Substitutions in a nanobody against a DUF167 domain-containing protein

The surface that the nanobody covered on this DUF167 domain-containing protein consisted of several β-strands and their adjoining loops, with hydrophobic side chains lying among charged and polar ones. The structures were computed rather than measured, so every effect on binding described here is a prediction.

Target sequence: MLYRVSVSFHKNYLTIKNDSIEIGIMEKPVKGKANAVIVKQIAKHLGVSKSKVRIIAGEKSQDKIIEVMS

Starting nanobody (VHH): QLQLQESGPGLVKPSETLSLTCTVSGGSISARYTLWGWIRQPPGKGLEWIGDIYYEGDTYYNPSLENRVTISVDTSKNQFSLKLSSVTAADTAVYYCARKAFDDETQRIKKVRGQGTLVTVSS

Co-folded model of the target and the binder:
């Protein structure tokens, strides 16, 4: 399942509508650290293992595509 | 209106490299929330995903093919390409280029593919 993900900083929230995720995280935009938090929070919200959530495009960008595996 | 067109040789010899190009018109390849990909359909079989590329260069490949596949993008020509090395008769298929992109109207990822081009691997 593919989702468009828009990332914001300095706000904590997560909303999902159809194939769109908007996520805000409080962490500073330090490469790698922000992505780990994004994957963890999306996995937690969807009730899946972190290993089923993968960033497949926009690794260094606030505009991402993610895959959620079954 | 966006169009995808496959081009390349229709006949490839065993052990050589299959090489195809997809030309994108009516839209930019440098688009956010968009993956450019290749799929194939061997005769009498289902569709098989080969891989996707994001315009910034990130690639994602089918694990069964990843050792033989390279997908590249050329944003200046609005094109992306497939190279599949060391081909055998099992690689004979109709090859399609494809676009997976977020659509603002429906809020869903939409899929579009080209017309397809037959590539035969034969001596």
């Amino acid at each position: 399942m593919l989702y468009r993900v828009s990332v914001s900083f300095h706000k904590n929230y997560l909303t999902i509508k159809n194939d769109s995720i908007e996520i805000g995280i409080m962490e500073k935009p330090v490469k790698g650290k922000a992505n780990a938090v994004i994957v963890k929070q999306i996995a937690k919200h969807l009730g899946v293992s972190k290993s089923k959530v993968r960033i497949i495009a926009g690794e260094k960008s606030q505009d991402k595509i993610i895959e959620v595996m079954s | 209106q966006l169009q995808l067109q496959e081009s390349g040789p229709g006949l490839v010899k065993p052990s050589e490299t299959l090489s195809l190009t997809c030309t994108v018109s009516g839209g930019s390849i440098s688009a956010r929330y968009t993956l450019w990909g290749w799929i194939r359909q061997p005769p009498g079989k289902g569709l098989e995903w080969i891989g996707d590329i994001y315009y910034e260069g990130d690639t994602y490949y089918n694990p069964s093919l990843e050792n033989r596949v390279t997908i590249s993008v050329d944003t200046s020509k609005n094109q992306f390409s497939l190279k599949l090395s060391s081909v055998t008769a099992a690689d004979t298929a109709v090859y399609y280029c494809a676009r997976k992109a977020f659509d603002d109207e429906t809020q869903r990822i939409k899929k579009v593919r080209g017309q397809g081009t037959l590539v035969t691997v034969s001596s």

Numbering is sequential along each chain and follows no antibody scheme. At the start, the binder's CDR1 loop met target R4, I56 and D63 to I65, CDR2 lay along target R54 to G58, and CDR3 covered target L2, R4 and N18 to S20. Each step altered the binder and was compared with its parent, the best design up to that point.

Step 1. Y54W in CDR2 and F102Y in CDR3 together ranked far worse than the starting design. Binder Y54 had rested on target A57, and binder F102 on target R4 and S20. The variant could not be placed reliably. Either enlarged ring may have fitted poorly, but their effects could not be separated.

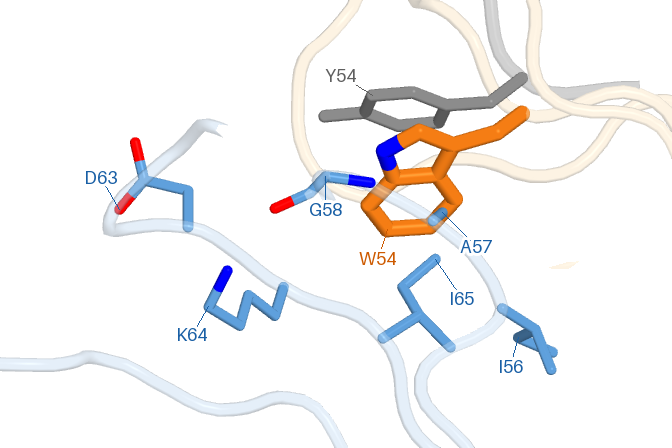
Y54W overlaid on the parent's pose near target A57, G58, D63 and I65, with the old side chain gray, the new one orange and target residues blue. Only one of the repeated predictions is pictured each time, with dashes for its possible hydrogen bonds; some don't hold up in repeat predictions, and the text doesn't count them.

Step 2. D58E in CDR2 left the ranking about the same, and the parent was kept. The longer side chain preserved the hydrogen bond to the backbone of target G58, added one to that of target E59 and touched target A57. It also approached the negative charge of E59, which may have canceled those gains.

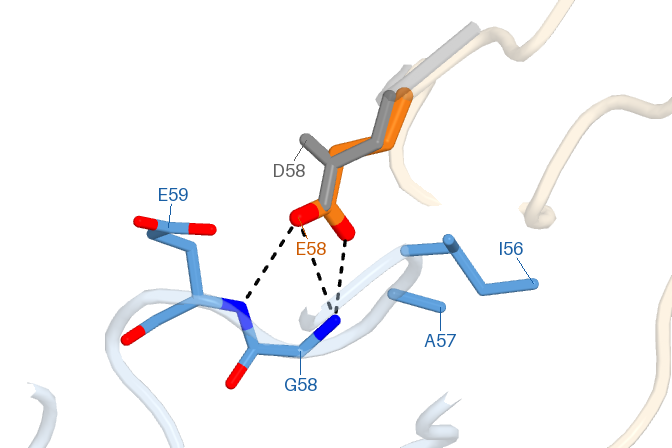
Binder D58E beside target A57, G58 and E59.

Step 3. With L35P in CDR1, the design was far less likely to bind, by the model. Leucine had lain against target I56 and I65, whereas the proline variant had no dependable pose. Proline reaches less far, lacks an amide hydrogen and restricts the backbone, so it may have disturbed both the contact and the local fold.

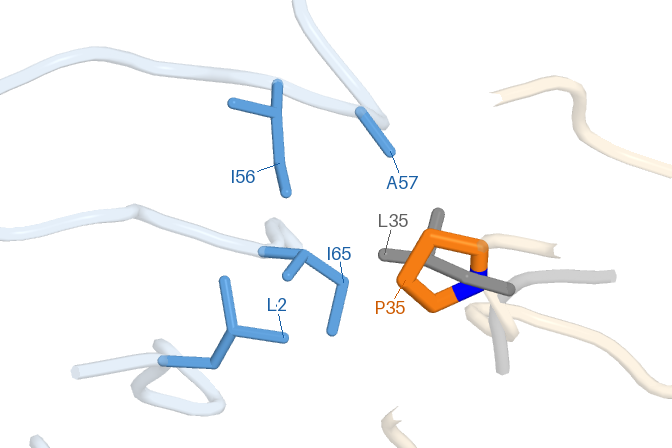
Binder L35P with target L2, I56, A57 and I65.

Step 4. Y33N in CDR1 ranked worse. Tyrosine had contacted target R4, D63 and K64 and hydrogen-bonded to D63, while asparagine reached only R4. Binder D58 also lost its bond to target G58, and binder R108 its salt bridge to target D19. The short amide apparently could not span the site as the ring had.

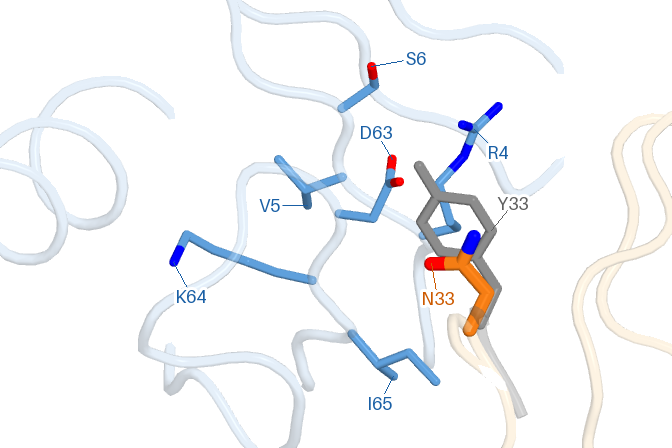
Binder Y33N with target R4, D63, K64 and I65.

Step 5. Y60H in CDR2 ranked better and became the parent. Histidine still lay against target R54 and I56, although tyrosine's hydrogen bonds to the target backbone from I55 to A57 were gone. Binder Y54 gained contact with target I65, and binder D58 with target A57. The smaller ring may have let its neighbors settle closer.

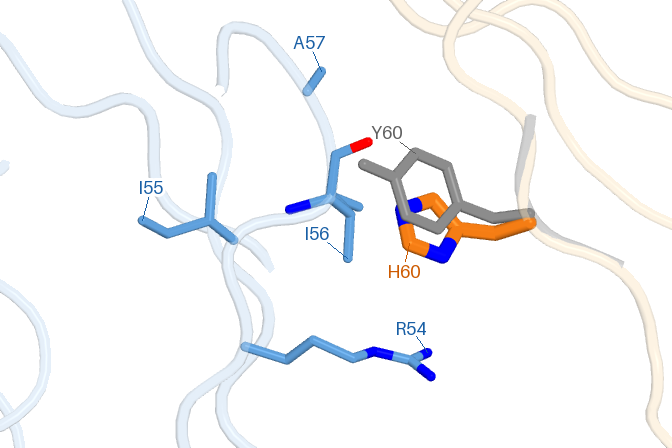
Binder Y60H beside target R54, I55, I56 and A57.

Step 6. The substitution L35V made binding less likely, by the model. Leucine had rested on target I65, but valine only grazed target I56 and A57. Among several nearby shifts, binder Y54 lost contact with target I65 while binder Y33 gained it. Valine is also hydrophobic, so the deficit was probably one of reach or shape.

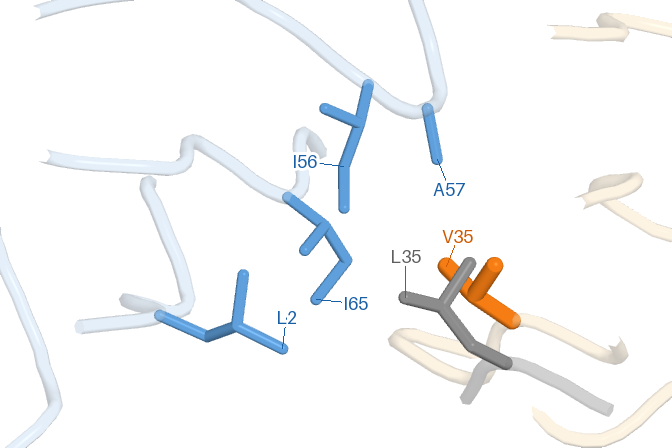
Binder L35V with target L2, I56, A57 and I65.

Step 7. H60F ranked worse than the parent. Both rings lay against target R54 and I56, so the contacts did not explain the difference. Since histidine had also outranked tyrosine, a larger, more hydrophobic ring seemed less suited to this position.

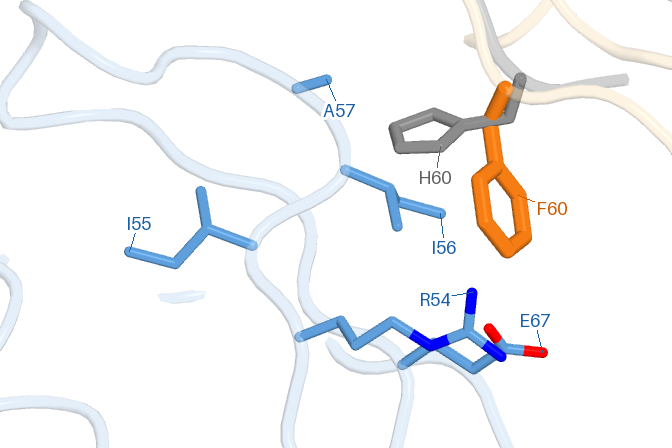
Binder H60F near target R54, I56, A57 and E67.

Step 8. E56L in CDR2 was more likely to bind, by the model, and was carried forward. Glutamate had made no consistent contact, and leucine only brushed target S61 and D63. Binder Y54, however, now met target D63 and hydrogen-bonded to its backbone, and binder Y33 reached target I65, while a few other contacts lapsed. Replacing a negative charge near D63 with a nonpolar group may have favored this arrangement.

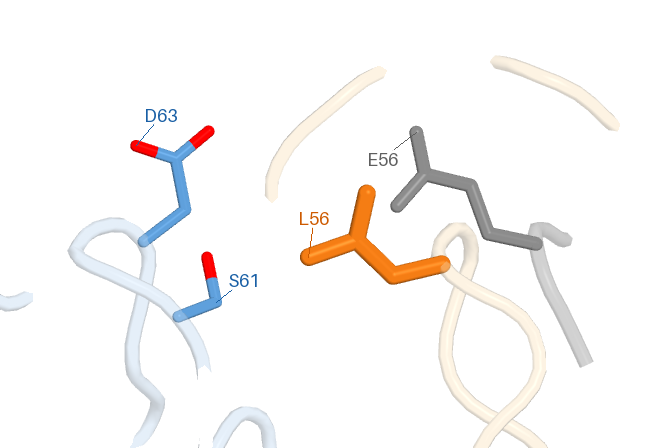
E56L near target S61 and D63, with the earlier binder overlaid on the new pose.

Step 9. L56V ranked far worse. Valine kept no steady contact with the target, and the gains of the preceding step were reversed: binder Y54 left target D63, and binder Y33 left target I65. Because valine is also uncharged, removing the glutamate's charge seemed insufficient, and leucine's length or shape probably mattered.

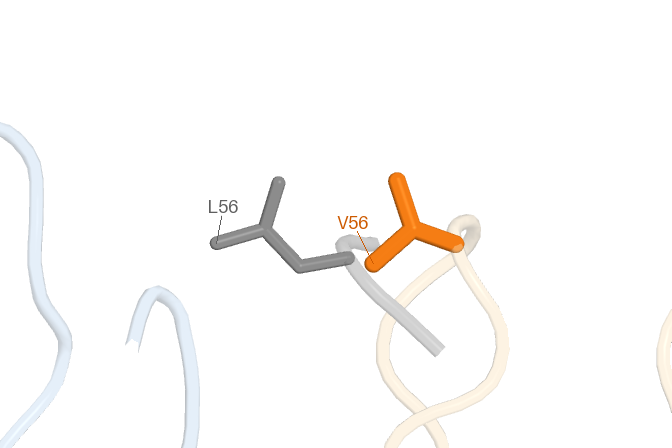
L56V, with the earlier binder overlaid on the new pose and no target residue near enough to draw.

Step 10. After Y33K, binding was far less likely, by the model. Tyrosine had contacted target R4, D63 and I65 and hydrogen-bonded to D63. Lysine still touched D63, but lost that bond and put a positive charge near R4. A site flanked by opposite charges appeared to suit a neutral ring with a hydroxyl better.

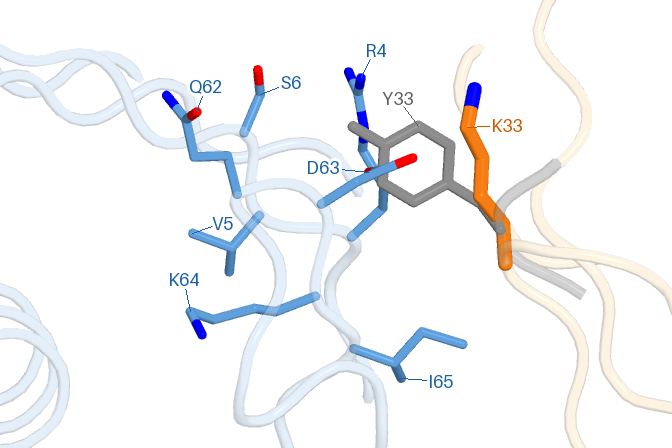
Binder Y33K among target R4, V5, D63 and I65.

Step 11. R32E in CDR1, combined with D58L in CDR2, ranked far worse. In the parent, binder R32 formed a salt bridge with target D63, and binder D58 bonded to the backbone of target G58. No reliable pose emerged for the variant. Glutamate would be expected to repel D63, and a leucine side chain cannot hydrogen-bond, so either change could have been responsible.

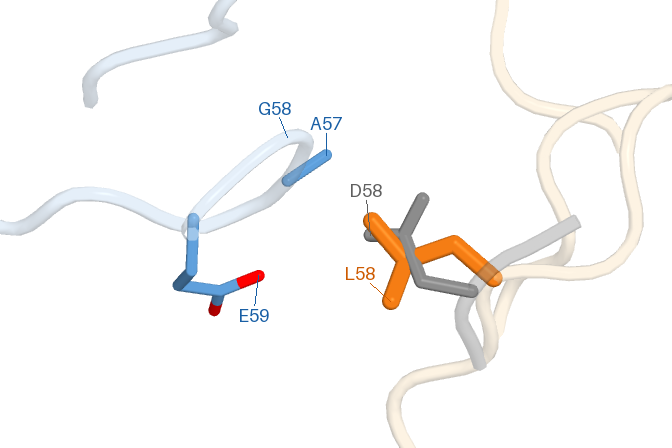
D58L overlaid on the parent's pose beside target A57, G58 and E59.

Step 12. Y54R left the design far less likely to bind, by the model. Tyrosine had covered target A57, G58, D63 and I65 and bonded to the D63 backbone. Arginine kept only A57, and neighboring binder Y55 lost its own contact and hydrogen bond with D63. A positive charge near that aspartate apparently could not replace the ring's fit.

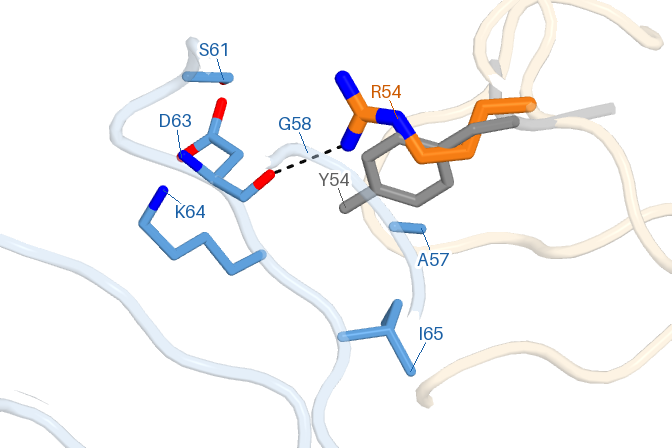
Binder Y54R with target A57, G58, D63 and I65.

Step 13. The CDR1 pair Y33L and L35Y ranked far worse. Both original residues had touched target I65, with binder Y33 also engaging target R4 and D63. The variant's position on the target was uncertain. The exchange preserved the loop's composition, which suggested that the placement of ring and aliphatic chain mattered, although neither substitution was tested alone.

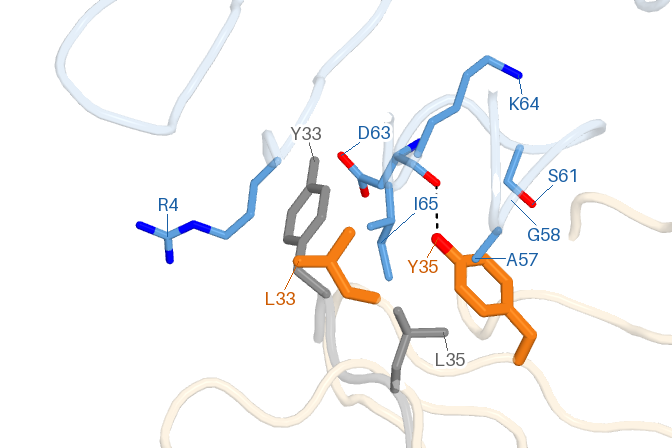
Binder Y33L and L35Y with target R4, A57, D63 and I65.

Step 14. With F102W, the design was about as likely to bind as its parent, by the model, and phenylalanine was retained. Tryptophan kept the contacts with target R4 and S20 and added D19, while binder I109 reached target Y3. There seemed to be room for a larger aromatic group, but no clear benefit from it.

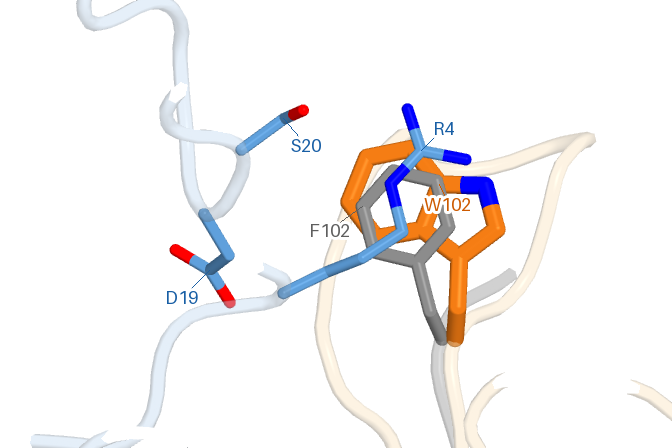
Binder F102W beside target R4, D19 and S20.

Step 15. H60S in CDR2 and Q107N in CDR3 together ranked better, and both entered the parent. Serine scarcely reached target I56, to whose backbone histidine had by then been bonded. Asparagine kept glutamine's main-chain hydrogen bond with target D19 and added bonds to target R4 and S20. Binder F102 shifted from target S20 toward Y3, D19 and I65, while binder R108 lost its salt bridge to target D19. The shorter amide's new bonds offered a plausible explanation, but the pairing left the credit unassigned.

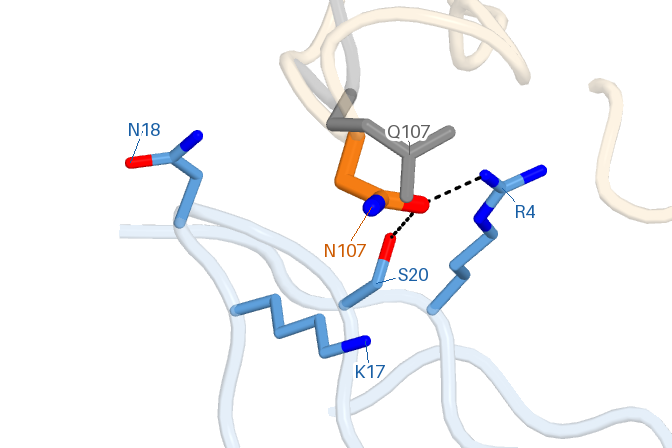
Binder Q107N with target R4, K17, N18 and S20.

Step 16. Y54F with F102Y ranked worse. Binder F54 covered the same target residues as tyrosine but lacked the hydroxyl to bond to the backbone of target D63. Binder Y102 lay on target R4 and S20, giving up Y3, D19 and I65. Binder N107 lost its side-chain bonds to target R4 and S20, and binder D104 its salt bridge to R4. Removing one hydroxyl, adding the other, or both could have caused the decline.

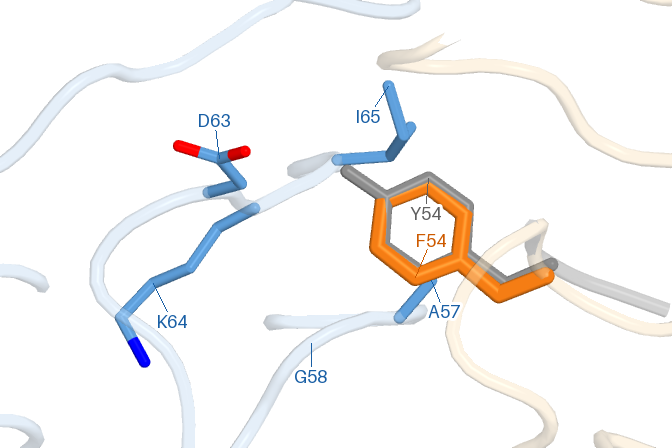
Binder Y54F beside target A57, G58, D63 and I65.

Step 17. Together, F102W and R108S in CDR3 made binding far less likely, by the model. Tryptophan lacked phenylalanine's contacts with target Y3 and I65, and serine touched target D19 where arginine had bonded to target N18. Binder T106 also lost its bond to N18, and binder D104 and N107 their links to target R4. The neutral result of step 14 cast suspicion on R108S, but the parent had since changed, so tryptophan could not be cleared.

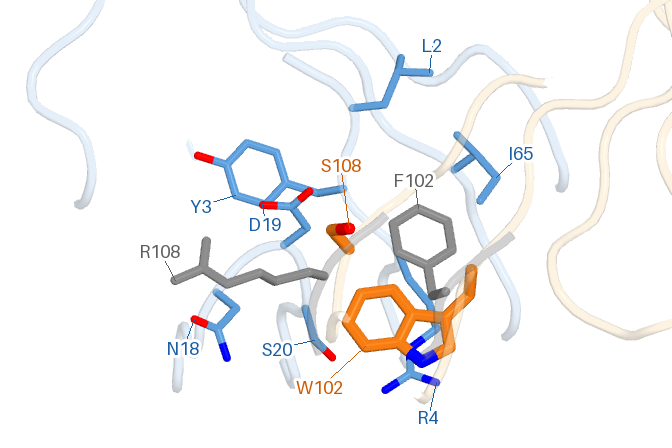
Binder F102W and R108S with target Y3, R4, N18, D19 and S20.

Step 18. A variant carrying D58L and F102N ranked far worse. It could not be positioned with confidence. The substitutions removed the carboxylate that had bonded to the backbone of target G58 and the ring that had lain against target Y3, R4, D19 and I65. Both losses were plausible causes, since D58L, as in step 11, was not tested alone.

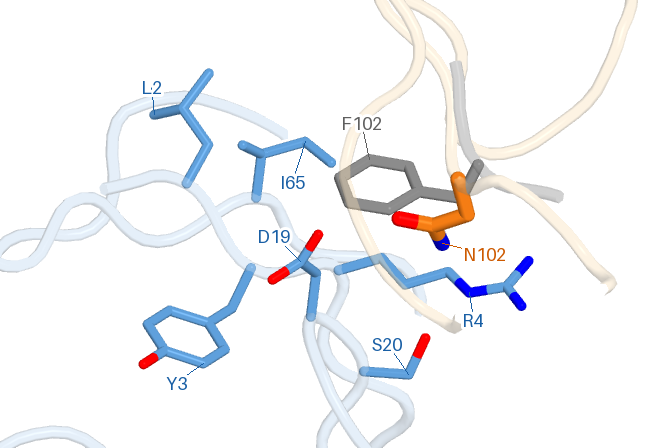
F102N overlaid on the parent's pose near target Y3, R4, D19 and I65.

Step 19. N107G was far less likely to bind, by the model. Asparagine had hydrogen-bonded to target R4, D19 and S20, whereas glycine merely skimmed D19. Contacts shifted in the other loops too, with binder Y33 losing its bond to target D63 and binder L35 leaving target I65. Even the main-chain bonds at position 107 disappeared, suggesting that glycine's flexibility unsettled CDR3.

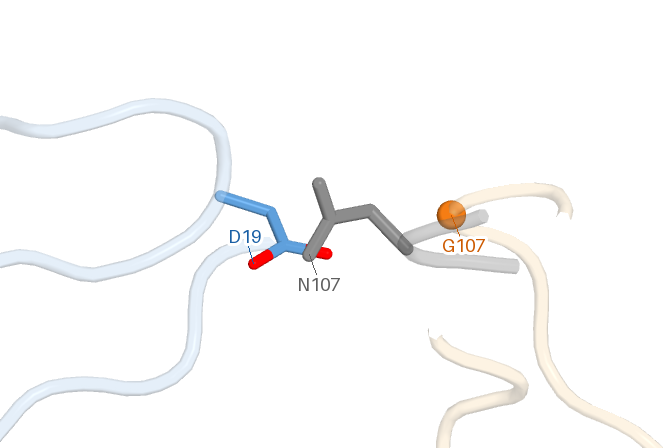
N107G near target D19, with the earlier binder overlaid on the new pose.

The best design overall came from step 15. It differed from the starting nanobody by E56L, Y60S (by way of histidine) and Q107N, ranked far better than the start, and had a confidently predicted interface.

Final sequence: QLQLQESGPGLVKPSETLSLTCTVSGGSISARYTLWGWIRQPPGKGLEWIGDIYYLGDTSYNPSLENRVTISVDTSKNQFSLKLSSVTAADTAVYYCARKAFDDETNRIKKVRGQGTLVTVSS

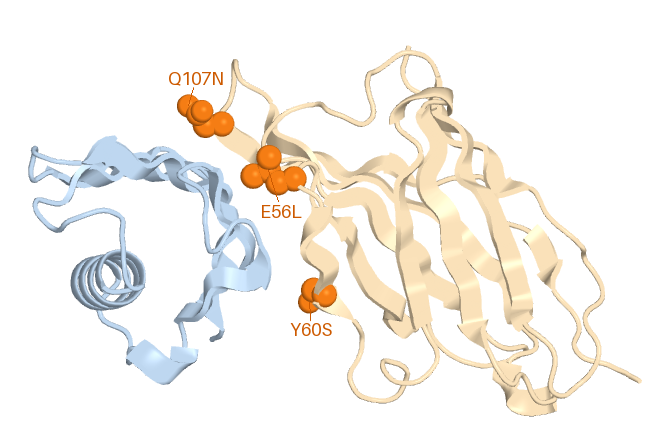
The whole final complex, with the target pale blue, the binder pale orange and side chains that differ from the start as orange spheres.

The predictions favored a binder that engaged two neighboring parts of the target. Around target D63 and I65, they favored tyrosines at binder positions 33 and 54, each supplying a broad ring and a hydrogen bond, and leucines at 35 and 56. Binder R32 and Y55 added polar links to target D63, and an acidic side chain at binder 58 held the backbone of target G58, although the need for these was not isolated. At binder 60, histidine outranked larger rings, and serine was accepted alongside N107.

Around target R4 and N18 to S20, the favored arrangement had an aromatic ring at binder 102 and asparagine at 107, supported by a salt bridge from binder D104 and hydrogen bonds from binder T106, R108 and I109. The predictions argued against positive charge at binder 33 or 54, a short amide at 33, valine at 35 or 56, proline at 35 and glycine at 107. Extra contacts alone did not ensure a better rank, and side chains seemed to need the right reach as well as the right polarity.